Tuning a minibinder against autophagy-related protein 8

The site on autophagy-related protein 8 mixes oily surfaces with charged side chains and the exposed edge of a β-strand. A binder has to cover the nonpolar parts while offering partners to the polar groups that it takes away from water.

Target sequence: MKSAFKSEFPFEKRKAESERIVQKFHNRIPVICERGGKSDIPDIDKRKYLVPGDLTVGQFVYVIRKRIKLPAEKAIFIFVNDTLPPTAALMSSIYQHHKDKDGFLYVSYSSENTFGGAGPLLEK

The starting design is an 88-residue minibinder: SNDEKEARRKYVYLSEQETRILKLFFVAFEIIVKAIKGGRPSLKETKEIYEKLKYVVKNEKIDAETRQEIKEQIKALKKVLIELERNQ

Predicted starting complex, target first:
Amino acid sequence: MKSAFKSEFPFEKRKAESERIVQKFHNRIPVICERGGKSDIPDIDKRKYLVPGDLTVGQFVYVIRKRIKLPAEKAIFIFVNDTLPPTAALMSSIYQHHKDKDGFLYVSYSSENTFGGAGPLLEK
Amino acid sequence: SNDEKEARRKYVYLSEQETRILKLFFVAFEIIVKAIKGGRPSLKETKEIYEKLKYVVKNEKIDAETRQEIKEQIKALKKVLIELERNQ
Repeated sequence: MKSAFKSEFPFEKRKAESERIVQKFHNRIPVICERGGKSDIPDIDKRKYLVPGDLTVGQFVYVIRKRIKLPAEKAIFIFVNDTLPPTAALMSSIYQHHKDKDGFLYVSYSSENTFGGAGPLLEK
Repeated sequence: SNDEKEARRKYVYLSEQETRILKLFFVAFEIIVKAIKGGRPSLKETKEIYEKLKYVVKNEKIDAETRQEIKEQIKALKKVLIELERNQ
């Protein structure tokens, strides 16, 4: 899935922004979060996030839930590089391993689990 | 600070207080969802989160929207506590 943010801004501007932000906010992760694909989940009003590195993936998902006003009974899935990251992983760890060349971490969300059968990996 | 104000204009940004409250909300949310799905949350953990949220609403300076949200979670957690204690 191609990012709208990447389409709107040239690489050099995105890289300059991420470098400036990381330098100013040492313990923060610059994240671009966009709706993935066609789903019946609401679009998000803000795509740029500056999150503490010690936030878990699950905690970040909760931030997204609140912004899109998703009812508690509705499922939401977060993808990094088309892979469902572990909910207990730290955002700083995800950033270290998956940040884009432009210095942002790109995340998409969807109402659908495109990988199916992921239940055993999420049993906790 | 001037940097923090700029960040809030461009980014969804959480202060240290907001982050701590978010972490409490997340645990409360997990407890409530588990109970809705017919599971049995930990009584000890549910009591701890309930008391922490009550402390925050009583003792910390928070905006009105966040305060109302905390009160809603406290109410929901109390229902979960009552059910857990009934099944002791």

All structures and binding changes here come from a model that predicts and rates each interface, and none is measured.

A binder loop, Tyr11 to Leu14, runs along the target strand containing Lys48 and Leu50. The binder's first helix meets target Lys24 and Phe25, while its second and fourth helices gather around target Tyr62. Each mutant is made from the current lead, the best design so far, and compared with it.

The first mutant, I36M, scores level with the starting design. Position 36 lies in the binder's second helix, where neither the branched isoleucine nor the more flexible methionine keeps a lasting contact with the target.

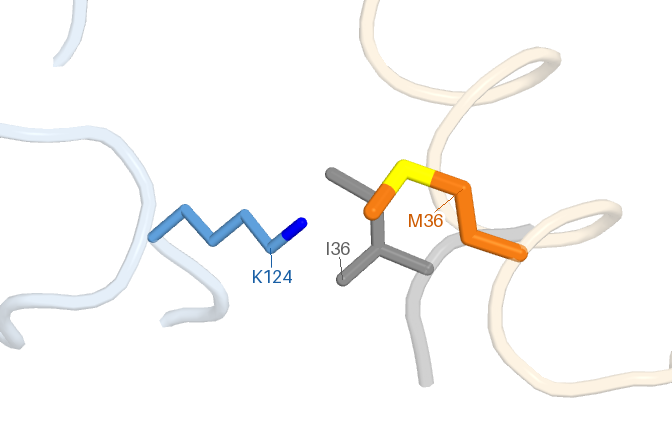
I36M is shown with the old side chain in gray, the new one in orange and target Lys124 in blue. Throughout, dashed lines are the polar contacts of just the one model drawn; some don't hold up in repeat predictions, and the text doesn't count them.

R40K is predicted to be harmless, though it brings no gain. It exchanges one positive side chain for another in a binder loop, and neither engages the target. The starting design remains the current lead.

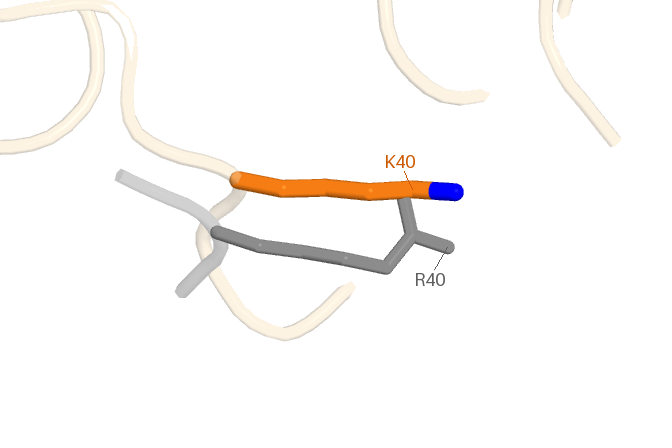
R40K is shown, with no target residue near enough to draw.

With V12Y, the modelled interface is about as good as before. Binder Val12 forms backbone hydrogen bonds with target Lys48 and Leu50 and rests against Lys46, Tyr49 and Arg67. Tyrosine keeps those bonds and trades the contact with Lys46 for one with target Val63. Backbone pairing needs no particular side chain, which may explain the tolerance. Valine stays.

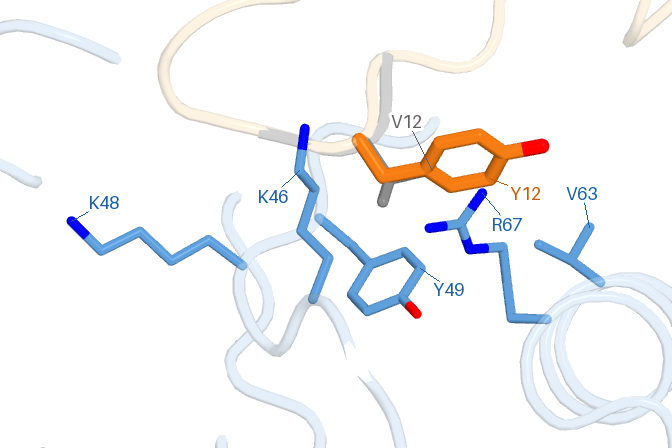
V12Y is shown among target Lys46, Lys48, Tyr49, Val63 and Arg67.

The Y11R mutant scores far below the current lead. In the binder loop, Tyr11 hydrogen-bonds to target Glu17 and nestles among Ile21, Lys48, Tyr49, Leu50 and Phe104. Arginine forms a salt bridge with Glu17 and reaches target Phe25, but gives up Ile21, Tyr49 and Phe104 and brings its positive charge near target Arg20. Binder Asp3 and Ala7 also lose their contacts. The salt bridge probably cannot repay the poorer filling of this pocket and the nearby repulsion.

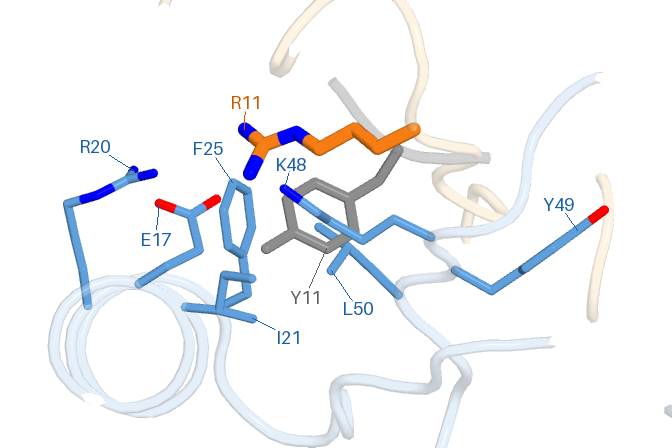
Y11R is shown with target Glu17, Arg20, Ile21, Phe25, Lys48, Tyr49 and Leu50.

Combining A7S and F26T is expected to give a weaker binder. In the first helix, Ser7 keeps alanine's contact with target Phe25 and adds a hydrogen bond to Arg20. In the second, Phe26 lies across target Gly58, Gln59 and Tyr62, whereas the smaller threonine misses Gly58. Binder Arg8 also gains contact with target Phe25, and binder Thr19 leaves target Pro52. Losing the ring is a plausible cause, but this mutant cannot separate the two mutations.

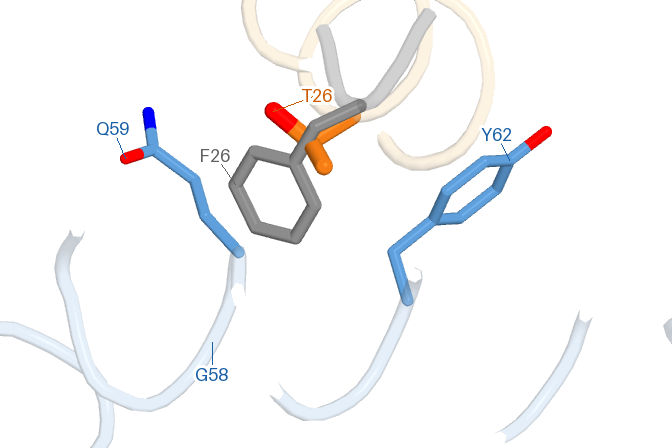
F26T is shown beside target Gly58, Gln59 and Tyr62.

F26Q, made alone, is predicted to be harmful. Glutamine still meets target Gln59 and Tyr62 but not Gly58. A glycine leaves a shallow patch on a helix surface, and a flexible polar side chain is probably a poorer cover for this area than a flat, nonpolar ring.

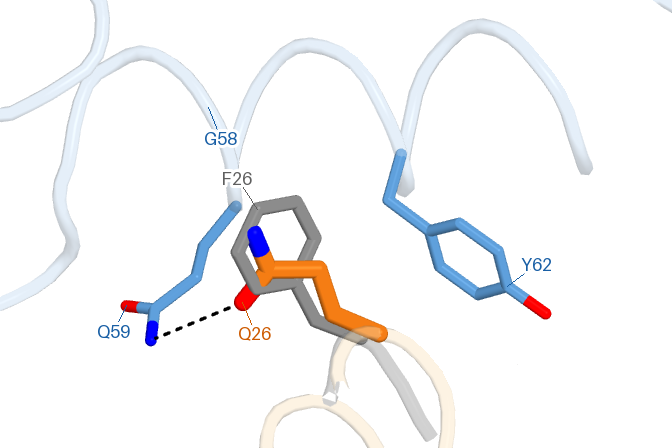
F26Q is shown with target Gly58, Gln59 and Tyr62.

With L14Y, the modelled interface improves greatly. Leu14, in the binder loop, contributes a backbone hydrogen bond to target Arg28. Tyrosine preserves it and extends to target Val63. Elsewhere, binder Lys23 settles against target Leu55, while binder Asp3 fits less closely against target Lys24. The likely benefit is that the longer aromatic side chain covers nonpolar surface that leucine does not reach, at no cost to the backbone bond. This mutant becomes the current lead.

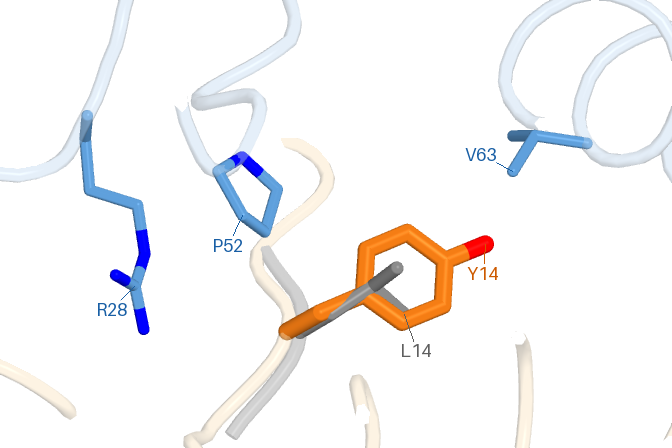
L14Y is shown near target Arg28, Pro52 and Val63.

T19F scores below the new lead. Thr19, in the binder's second helix, touches target Pro52. Phenylalanine adds target Arg28, Val51 and Leu55, and binder Glu16 gains a salt bridge to Arg28. However, binder Leu22 and Lys23 both lose Leu55. The bulky ring may be displacing its neighbors, a reminder to weigh new contacts against those they replace.

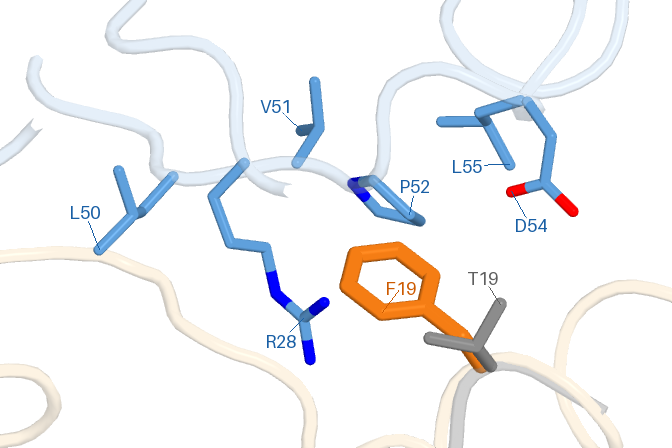
T19F is shown among target Arg28, Leu50, Val51, Pro52, Asp54 and Leu55.

K23R leaves predicted binding about where it was. From the second helix, binder Lys23 forms a salt bridge with target Asp54 and leans on Leu55. Arginine retains the bridge and adds hydrogen bonds to the Asp54 backbone and to target Gln59, but neither it nor binder Leu22 now rests on Leu55. The polar gains and nonpolar losses may cancel, and the mutation is not kept.

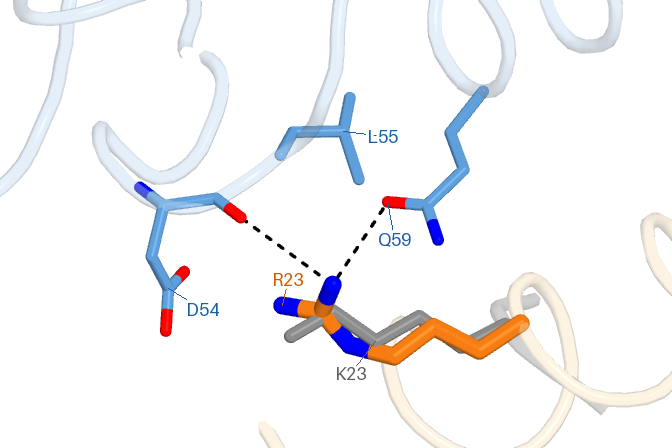
K23R is shown beside target Asp54, Leu55 and Gln59.

The mutant carrying F25Q and E45D is expected to be a stronger binder. The binder's own Phe25, in its second helix, lies against target Tyr62. Glutamine maintains that contact and uses its amide to hydrogen-bond with target Lys66. Binder Glu65 also gains a salt bridge to target Lys69. Position 45, in the third helix, has no persistent target contact with either acid. F25Q therefore seems the likelier contributor, although it is not tested alone. Both mutations join L14Y in the current lead.

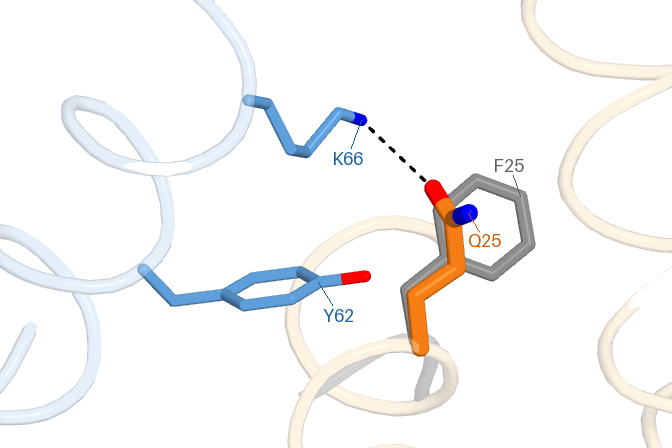
F25Q is shown with target Tyr62 and Lys66.

Together, E30Q and D63S are predicted to be neutral. Each removes a negative charge from the binder, one in the second helix and one in a loop. Neither position holds on to the target before or after, and the current lead stands.

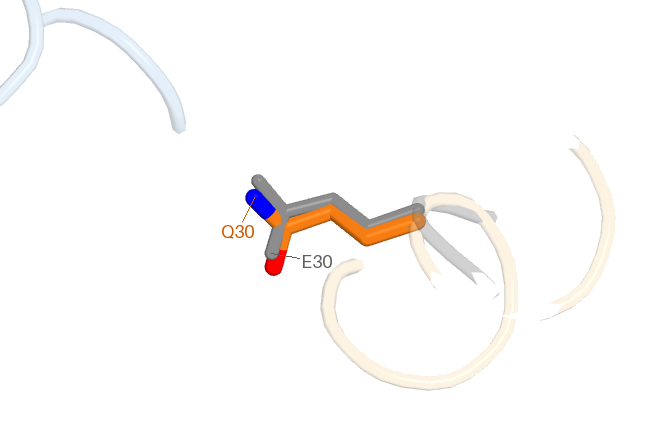
E30Q is shown, with no target residue within drawing distance.

Pairing K23R with K37R gives a mutant that scores on a par with the current lead. Binder Arg23 again keeps the salt bridge and adds hydrogen bonds to target Asp54 and Gln59, while binder positions 22 and 23 let go of target Leu55. Position 37, farther along the same helix, makes no stable contact as lysine or arginine. Neither mutation is carried forward.

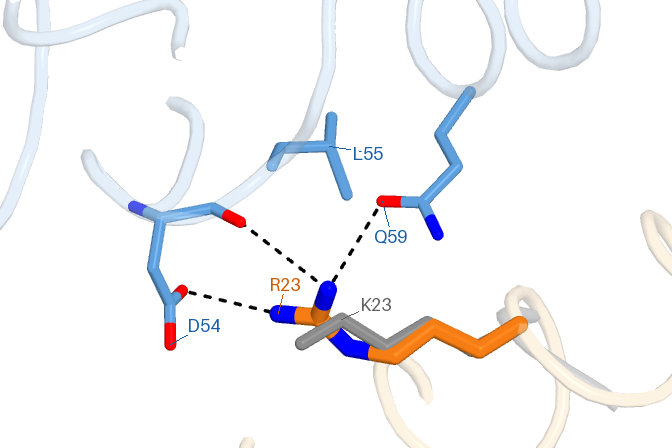
K23R is shown with target Asp54, Leu55 and Gln59.

With S15R and F26I, the modelled interface deteriorates sharply. Binder loop position 15 only grazes target Arg28 as either serine or arginine. Ile26 keeps target Gln59 and Tyr62 but loses Gly58. Binder Asp3 and Leu22 part from target Phe25 and Leu55 respectively, though binder Glu69 sits more snugly against target Lys66. A branched side chain may substitute poorly for the ring, but the contacts do not explain the size of the drop, and S15R could share the blame.

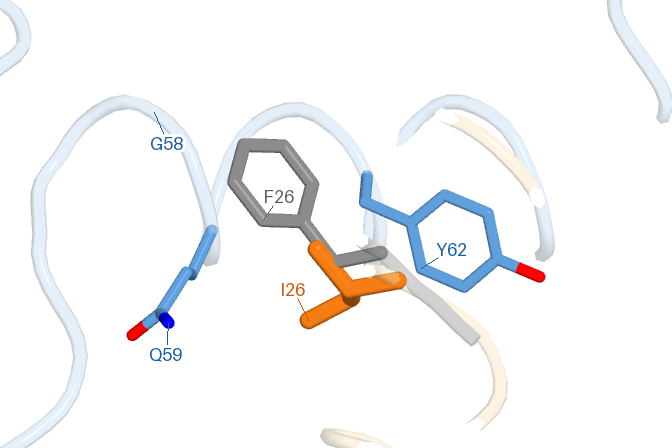
F26I is shown next to target Gly58, Gln59 and Tyr62.

The L22I and F26W mutant is expected to bind about as well as the current lead. In the second helix, Leu22 spans target Leu55, Tyr62 and Val63, whereas isoleucine meets only Val63. Binder Trp26 touches target Gln59 and Tyr62 but not Gly58. Losing Gly58 is thus not always costly, and a broad aromatic face may be what matters at position 26, though L22I complicates the comparison. The lead is unchanged.

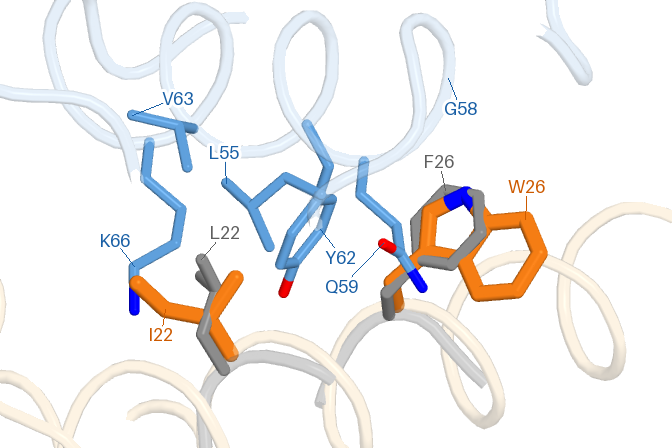
L22I and F26W are shown with target Leu55, Gly58, Gln59, Tyr62, Val63 and Lys66.

F29I is predicted to be harmful. One helical turn beyond position 26, binder Phe29 contacts target Tyr62, Arg65 and Ala72. Isoleucine retains only Tyr62. Both side chains are hydrophobic, so the difference probably lies in reach and shape.

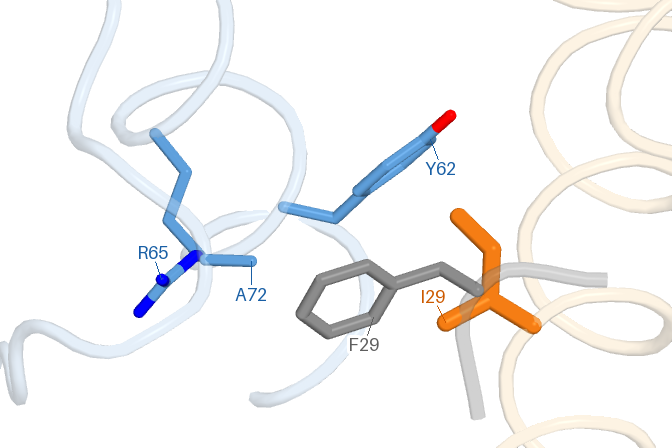
F29I is shown near target Tyr62, Arg65 and Ala72.

The K23D and F26L mutant scores below the current lead. Aspartate at binder position 23 hydrogen-bonds to target Gln59, but the charge reversal removes the salt bridge to Asp54, and positions 22 and 23 lose target Leu55. Binder Leu26 keeps target Gln59 and Tyr62 while dropping Gly58. The lost charge pair, the lost ring or both could be responsible.

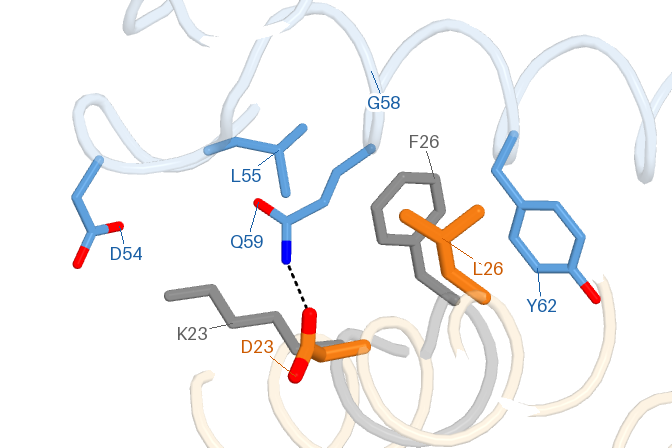
K23D and F26L are shown with target Asp54, Leu55, Gly58, Gln59 and Tyr62.

The best design overall carries L14Y, F25Q and E45D. It scores far above the starting design, and its interface is predicted with confidence.

Final sequence: SNDEKEARRKYVYYSEQETRILKLQFVAFEIIVKAIKGGRPSLKDTKEIYEKLKYVVKNEKIDAETRQEIKEQIKALKKVLIELERNQ

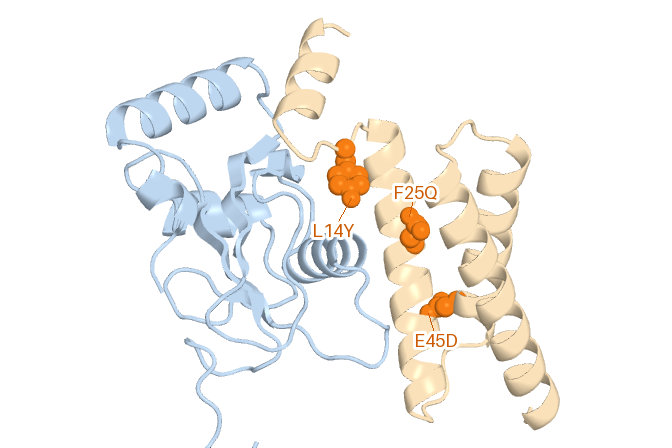
The final complex is shown with the target in pale blue, the binder in pale orange and the side chains that differ from the start as orange spheres.

For this target, the predictions favor a binder loop that pairs its backbone with the target strand and presents aromatic rings to the surrounding surface. Binder Tyr11 combines nonpolar packing with a hydrogen bond to target Glu17, and Tyr14, the source of the largest gain, reaches target Val63. Position 12 accepts valine or tyrosine with its backbone bonds intact. Binder Tyr13 contacts target Phe25, Arg28 and Leu50, though no substitute is tested.

Along the binder's second helix, they favor aromatic side chains at 26 and 29 around target Tyr62, a compact residue at 19, an aliphatic one at 22, and lysine or arginine at 23 opposite target Asp54. At 25, a polar partner for target Lys66 probably helps. They argue against arginine at 11, a bulky ring at 19, giving up the rings at 26 or 29 and, less certainly, an acid at 23. Mutations confined to positions outside the interface make little predicted difference.